# Editing an antibody against the ribonuclease P protein

The target is the protein component of ribonuclease P from Pseudomonadota, part of the enzyme that trims transfer RNA precursors. Its site combines a largely hydrophobic strand with helices rich in arginine and lysine.

Target sequence: MRTLSRRSEFLAANRGLRFPMPGFVLLVRPRGDDDDAPGIGFTVSKKVGNAVVRNRMKRRLRALARAALPESGIAGADHVLIGRPGGNAIAFAELAGHLDSALKRAAKKLAQ

Starting antibody Fv: VH: QITLKESGPTLVKPTQTLTLTCTVSGFSLTSAAVHWIRQPPGKALEWLGVINEKGKKKYNAAFMSRLTITKDNSKNQVVLTMNNMDPVDTATYYCAREYDYNYALAYWGQGTLVTVSS VL: DIQMTQSPSSLSASVGDRVTITCKASQDIYFDLAWYQQKPGKAPKLLIYDASYLDTGVPDRFSGSGYGTDFTFTISSLQPEDIATYFCQQYEDLPYTFGQGTKLEIK

Structure prediction before any mutation:
Amino acid sequence: MRTLSRRSEFLAANRGLRFPMPGFVLLVRPRGDDDDAPGIGFTVSKKVGNAVVRNRMKRRLRALARAALPESGIAGADHVLIGRPGGNAIAFAELAGHLDSALKRAAKKLAQ
Amino acid sequence: QITLKESGPTLVKPTQTLTLTCTVSGFSLTSAAVHWIRQPPGKALEWLGVINEKGKKKYNAAFMSRLTITKDNSKNQVVLTMNNMDPVDTATYYCAREYDYNYALAYWGQGTLVTVSS
Amino acid sequence: DIQMTQSPSSLSASVGDRVTITCKASQDIYFDLAWYQQKPGKAPKLLIYDASYLDTGVPDRFSGSGYGTDFTFTISSLQPEDIATYFCQQYEDLPYTFGQGTKLEIK
């Protein structure tokens, strides 16, 4: 699993599949390269809140991805989790269920 | 500027085959899927099918026995073929493109009315 | 197939009124819902995607909300140019399916 760090990678993910959920949006973009490793990135904008709120949300989203992507991540694709306002109020277990659902929907869309 | 335009006959007799062409501009058919949708006069829109950037096709089960979608990437054309037309198939036919893979249909052609009658 | 049930089928309102249209999906479509405006003889125009996001150039008197199966479209202050048919569309699964439409008229 590799971490996205370049602006171009995030811009490319914005052109991929989009799966909004109550606490986040999942973006999935197949890279079309020979690397099967799933990529992961995180975006939390100032619309979500102040720096304390945004840092907490980033930590929660990183924990979600670490738990889910090794087993359910889309091979050869970059994933971005975009934080949404109010996501910090959603129980972690509920967010984990939402991410599992979003990843299954992504796999279904890519198979179609 | 992204555009789509439908062209083809406006009058077809029952049992004949309809062929419509969607000509696109401002994007490559290798980078986006194109959908076909129709609207019978005064009725709801009906999704007919899609051809994606890789050429994979999906059809509405209600029409799949008589529907074919093909494309020519170099000509910027997507072609709808519908066999055995019936007066109930009278509709305005549209081609459209998604904003992104699973976004709503953001770009529509102007549509072409196809009348099926003797 | 996912059925989209839209209500009301027609609506008559005065300029300045708040207008509300609802759409119900037969199964969970998450946020995968769009609202379109269609004027006679014209192609549909996308107004709202992902249930609540305004498309570029759409006036902010238009709004959408909902998640799962129940969705609402609102015009906060009706304008004369808003005379049209409005309909929802789900894009969670193929075939994409559309509501029957709401014909909006000015009193």

Numbering runs sequentially along each chain. Antibody residues are marked heavy or light, and all others belong to the target. Every structure and outcome here, however plausible, is computed rather than measured. Each mutant is made from, and compared with, the parent sequence, meaning the best design so far.

## 1. Heavy Glu98

Heavy Glu98, in CDR-H3, has no steady target contact. Does arginine in its place raise predicted binding? It does, and the edit is kept.

The arginine only grazes Leu17. Elsewhere, heavy Tyr103 gains a hydrogen bond to the Lys109 backbone and light Glu92 a salt bridge to Lys108, while heavy Lys56 stops resting on Gln112. The benefit may be indirect.

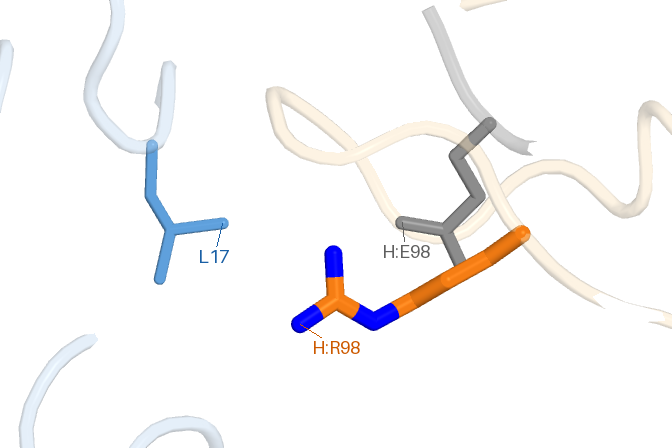
Arginine (orange) in place of heavy Glu98 (gray), with target Leu17 (blue). Throughout, dashed lines are the polar contacts of just the one model drawn; the discussion ignores those that don't recur across predictions.

## 2. Light Tyr91

Light Tyr91, in CDR-L3, hydrogen-bonds to Lys109 through its backbone. What does glutamine in its place do to the modelled interaction? It loosens it, so the parent sequence stays.

The glutamine holds no contact, and the antibody shifts, losing heavy-chain hydrogen bonds to Ala111 and Gln112 while forming others around Arg15 and Arg18. Perhaps the ring braces its loop.

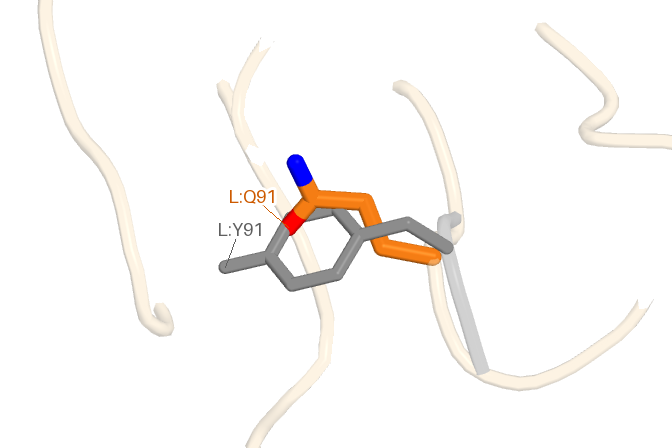
Glutamine in place of light Tyr91, with the parent overlaid on the mutant's pose.

## 3. Heavy Asn52 and Tyr101, light Phe31 and Asp50

Heavy Asn52 and heavy Tyr101 hydrogen-bond to the backbones of Gln112 and Arg18, respectively. Light Phe31 covers Pro20, Met21 and Pro22, and light Asp50 meets Pro20. What consequence do tyrosine, glutamate, leucine and methionine in their respective places have? Predicted binding becomes far weaker, and all four are dropped.

The mutant cannot be placed reliably on the target, so contacts cannot identify a culprit.

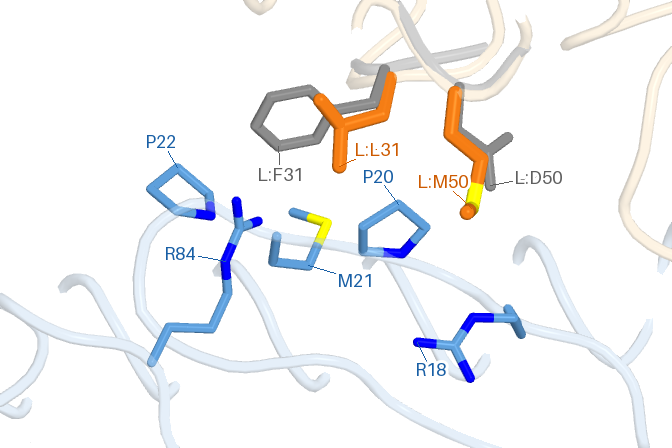
Leucine and methionine in place of light Phe31 and Asp50, overlaid on the parent's pose beside target Arg18, Pro20, Met21 and Pro22.

## 4. Heavy Tyr101

Heavy Tyr101, in CDR-H3, pairs backbone to backbone with Arg18. Does threonine in its place raise predicted binding? It does, and it joins the parent sequence.

Threonine keeps that hydrogen bond and also nestles against Arg15 and Arg18. Its short, branched side chain favors an extended backbone, which may suit pairing with a strand.

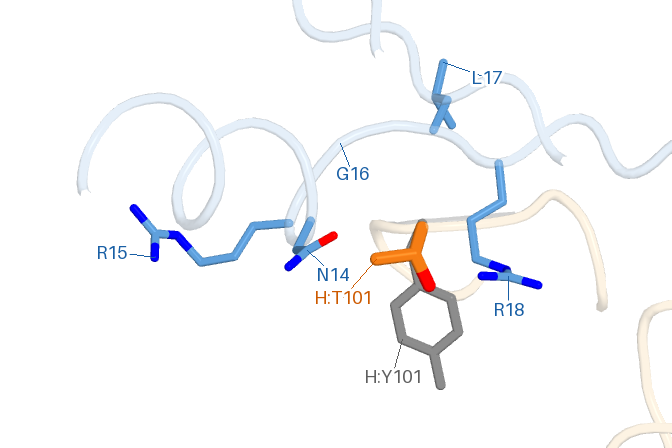
Threonine in place of heavy Tyr101, with target Asn14 through Arg18.

## 5. Heavy Tyr103

Heavy Tyr103, also in CDR-H3, lies against Leu17 and Lys109 and hydrogen-bonds to the lysine's backbone. What does aspartate in its place do to the computed interaction? It loosens it and is discarded.

Aspartate forms a salt bridge with Lys109 but gives up the tyrosine's contacts, and light Glu92 loses its bridge to Lys108. Charge apparently cannot replace the ring.

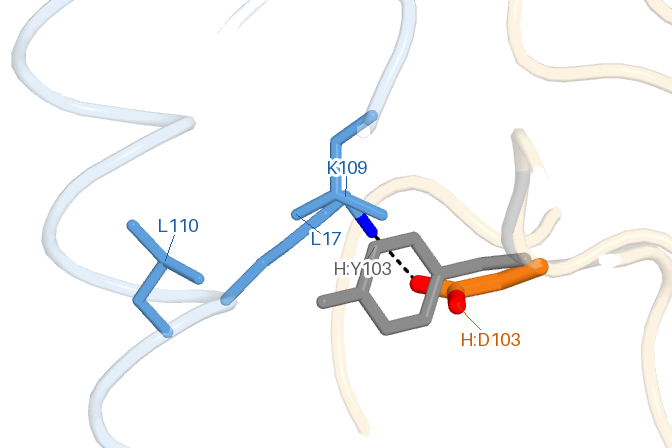
Aspartate in place of heavy Tyr103, with target Leu17, Lys109 and Leu110.

## 6. Light Tyr30

Light Tyr30, in CDR-L1, rests on Met21, Ser101 and Arg105. What follows from methionine in its place? Predicted binding becomes much weaker, so tyrosine stays.

Methionine reaches Met21 and Arg105 but misses Ser101, and light Leu94 loses Gln112. A flexible chain probably fills this space between strand and helix less well than a broad ring.

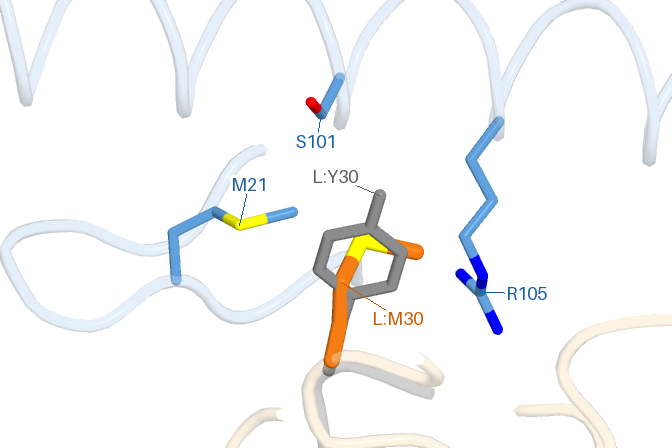
Methionine in place of light Tyr30, with target Met21, Ser101 and Arg105.

## 7. Heavy Tyr99

Heavy Tyr99, in CDR-H3, makes no lasting target contact. Does isoleucine in its place raise predicted binding? It doesn't; it lowers it and is dropped.

Isoleucine makes none either, so contacts leave the result unexplained.

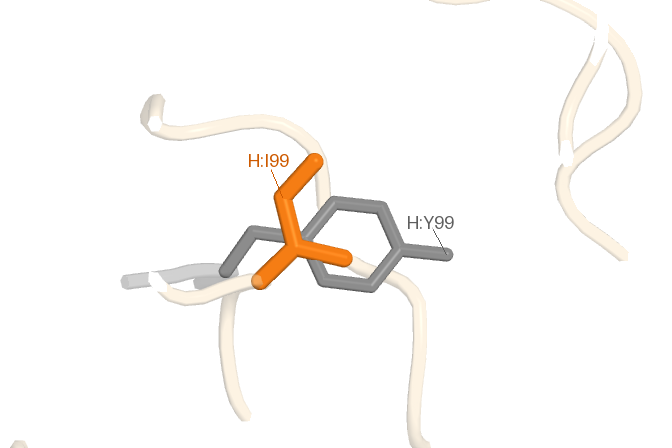
Isoleucine in place of heavy Tyr99.

## 8. Heavy Lys56, light Asp32, Asp93 and Leu94

Heavy Lys56 hydrogen-bonds to the Ala111 backbone, light Asp32 pairs with Arg105, light Asp93 pairs with Lys108, and light Leu94 touches Gln112. What do methionine, asparagine, glutamate and glutamine in their respective places do to the modelled interaction? They loosen it greatly, and none is kept.

The antibody shifts, light Asn32 meets Pro20, and the other three lose steady contact. Losing several holds on the helix and its end probably matters, though no single edit can be blamed.

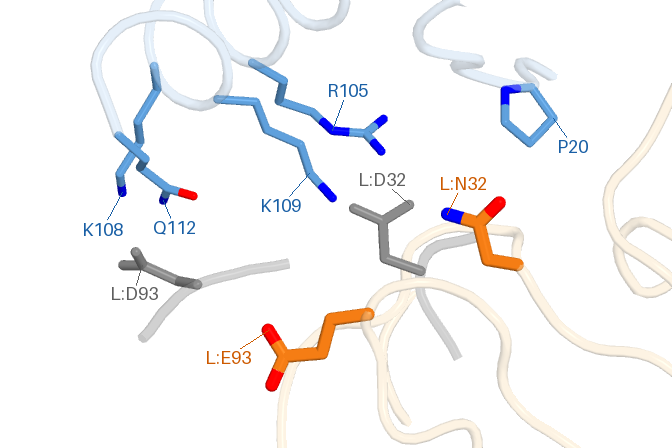
Asparagine and glutamate in place of light Asp32 and Asp93, with target Pro20, Arg105, Lys108, Lys109 and Gln112.

## 9. Heavy Ser31, light Phe31

Heavy Ser31, in CDR-H1, has no steady partner, while light Phe31, in CDR-L1, covers Pro20 through Pro22. What consequence do aspartate and tyrosine in their respective places have? Essentially none; predicted binding is about the same, and the parent sequence stands.

The aspartate finds no partner, and tyrosine covers the same patch, suggesting either ring serves.

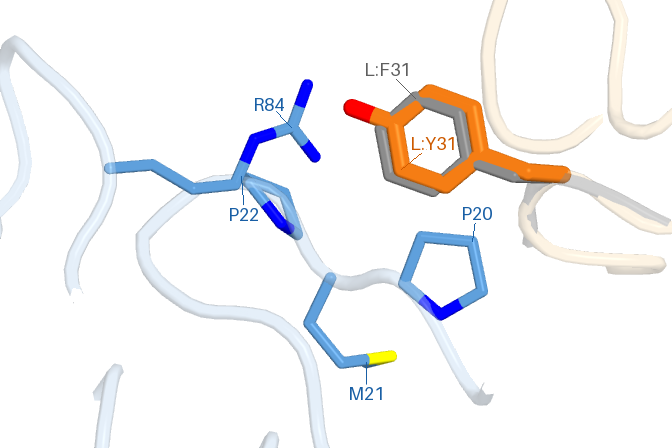
Tyrosine in place of light Phe31, with target Pro20, Met21, Pro22 and Arg84.

## 10. Heavy Tyr103, light Tyr53

Heavy Tyr103 touches Leu17 and Lys109, bonding to the latter's backbone, and light Tyr53, in CDR-L2, hydrogen-bonds to Arg18. Do phenylalanine and asparagine in their respective places raise predicted binding? They do, and both carry forward.

Both hydrogen bonds disappear, and the asparagine has no steady contact, but phenylalanine adds Phe19 to Leu17 and Lys109. Better hydrophobic packing is plausible, although neither edit is tested alone.

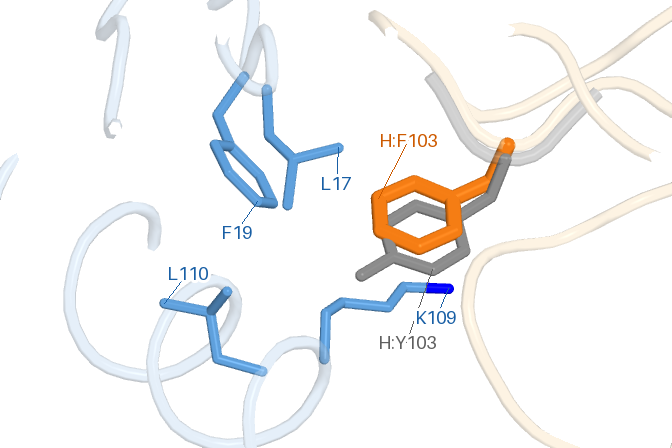
Phenylalanine in place of heavy Tyr103, with target Leu17, Phe19 and Lys109.

## 11. Heavy Lys58, light Phe31, Asp32 and Ser52

Heavy Lys58, in CDR-H2, currently lacks steady contact. Light Phe31 covers Pro20 through Pro22, light Asp32 pairs with Arg105, and light Ser52 is unengaged. What do phenylalanine, tyrosine, glutamate and threonine in their respective places do to the computed interaction? They tighten it, and all four are kept.

Heavy Phe58 settles against Gln112, and light Glu32 bridges both Arg105 and Lys109, while contacts at the other two positions are unchanged. Light Tyr30 gains a hydrogen bond to Ser101, and light Glu92 trades its Arg105 salt bridge for packing. The credit belongs to the set.

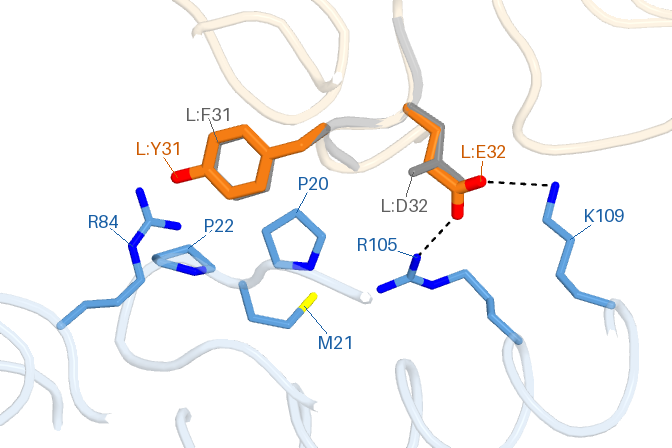
Tyrosine and glutamate in place of light Phe31 and Asp32, with target Pro20 through Pro22, Arg105 and Lys109.

## 12. Heavy Phe103

Heavy Phe103 sits against Leu17, Phe19 and Lys109. What consequence does glutamine in its place have? Predicted binding becomes weaker, so phenylalanine remains.

Glutamine retains only Lys109, and heavy Thr101 stops leaning on Arg18. A polar side chain seems poorly matched to this hydrophobic patch.

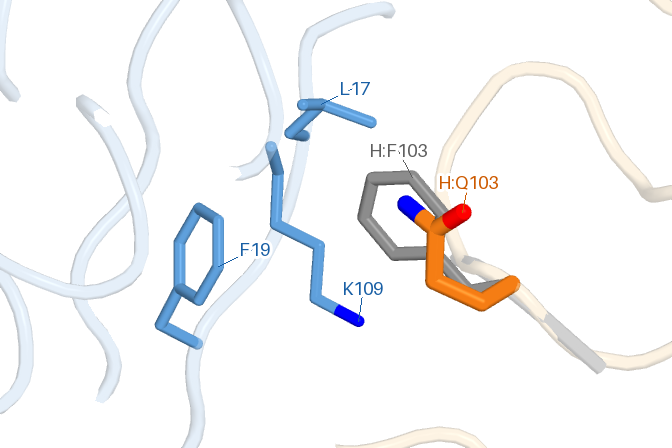
Glutamine in place of heavy Phe103, with target Leu17, Phe19 and Lys109.

## 13. Heavy Glu53

Heavy Glu53, in CDR-H2, has no steady target contact. Does arginine in its place raise predicted binding? It doesn't; binding is flat, and the edit is left behind.

Arginine is equally unengaged, which may explain why reversing the charge matters so little.

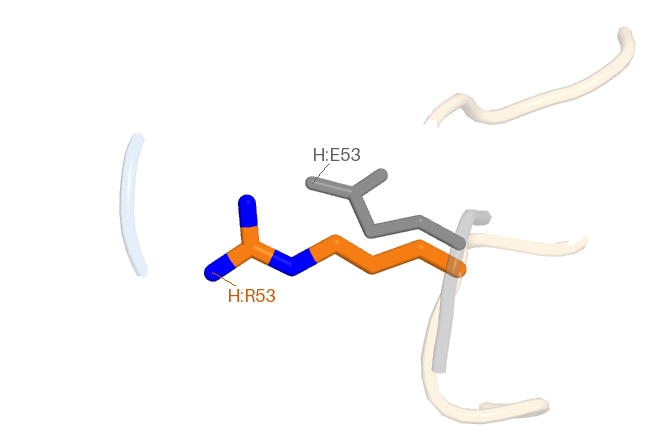
Arginine in place of heavy Glu53.

## 14. Heavy Asp100 and Phe103

Heavy Asp100 brushes Arg15, Gly16 and Leu17, while heavy Phe103 covers Leu17, Phe19 and Lys109. What do leucine and aspartate in their respective places do to the modelled interaction? They loosen it sharply, and both are dropped.

Leucine only skims Arg15 and Leu17. Aspartate forms a salt bridge with Lys109 but abandons Leu17 and Phe19, and several light-chain contacts vanish. Losing the ring likely hurts again, though leucine may contribute.

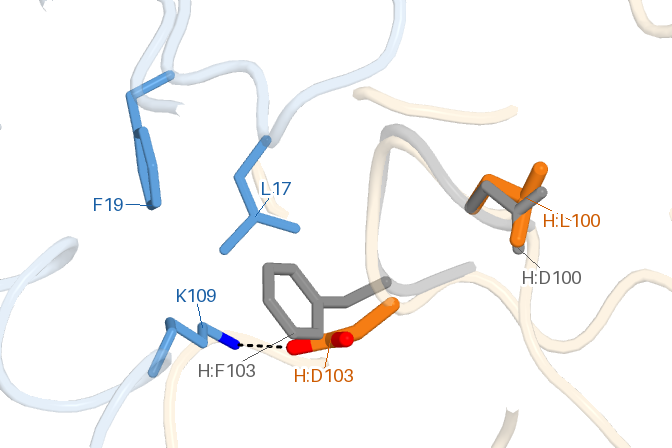
Leucine and aspartate in place of heavy Asp100 and Phe103, with target Leu17, Phe19 and Lys109.

## 15. Light Tyr31

Light Tyr31 spans Pro20, Met21 and Pro22. What follows from isoleucine in its place? Predicted binding becomes weaker, and tyrosine stays.

Isoleucine reaches only Pro20, while light Asp50 loses Pro20 and light Tyr67, in the framework, loses Pro22. Prolines stack well against aromatic rings, which probably explains the preference.

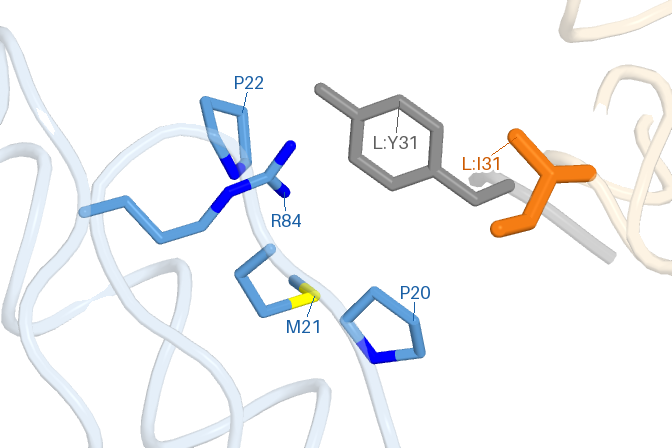
Isoleucine in place of light Tyr31, with target Pro20, Met21, Pro22 and Arg84.

## 16. Light Glu32

Light Glu32, in CDR-L1, forms salt bridges with Arg105 and Lys109. Does alanine in its place raise predicted binding? It doesn't; binding is about level, and the parent sequence stands.

Alanine scarcely reaches Arg105, and light Tyr30 loses its bond to Ser101. However, light Glu92 moves its salt bridge from Lys108 to Arg105, which may compensate.

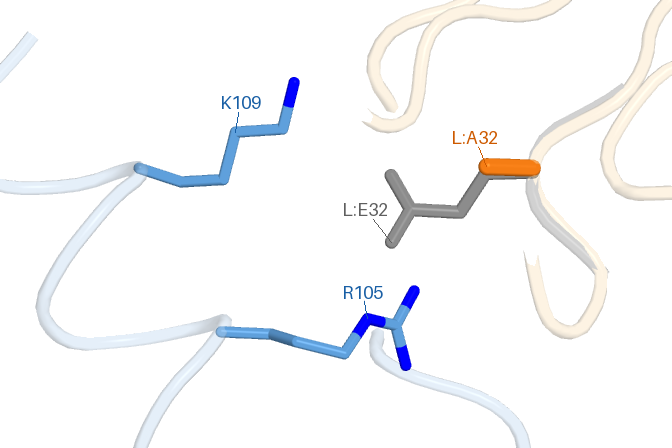
Alanine in place of light Glu32, with target Arg105 and Lys109.

## What does this target want?

The best design is mutant 11, predicted to bind far better than the start. It carries heavy Phe58, Arg98, Thr101 and Phe103, with light Tyr31, Glu32, Thr52 and Asn53.

Final sequence: VH: QITLKESGPTLVKPTQTLTLTCTVSGFSLTSAAVHWIRQPPGKALEWLGVINEKGKKFYNAAFMSRLTITKDNSKNQVVLTMNNMDPVDTATYYCARRYDTNFALAYWGQGTLVTVSS VL: DIQMTQSPSSLSASVGDRVTITCKASQDIYYELAWYQQKPGKAPKLLIYDATNLDTGVPDRFSGSGYGTDFTFTISSLQPEDIATYFCQQYEDLPYTFGQGTKLEIK

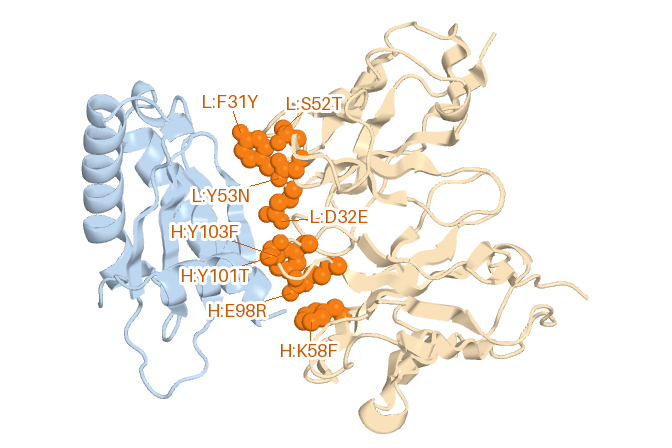
The final complex, with the target pale blue, the antibody pale orange and side chains that differ from the start as orange spheres.

The predictions favor aromatic rings along the target's strand: phenylalanine at heavy 103 against Leu17 and Phe19, tyrosine at light 30 beside Met21 and the helix, and tyrosine or phenylalanine at light 31 over Pro20 through Pro22. They also favor threonine at heavy 101, whose backbone pairs with Arg18, and arginine at heavy 98, despite its minimal contact.

Along the helix, the favored design offers acidic light Glu32, Glu92 and Asp93 to Arg105, Lys108 and Lys109, although light Glu32 alone appears dispensable. At the target's end, heavy Asn52 and Lys56 hydrogen-bond to the backbone, while heavy Phe58 and light Leu94 lie against Gln112.

The predictions discourage trading the interface rings for aliphatic, polar or charged side chains, even to gain a salt bridge, and disturbing several helix contacts at once. They also favor retaining light Tyr91 and heavy Tyr99, whose side chains seem to matter without steadily touching the target.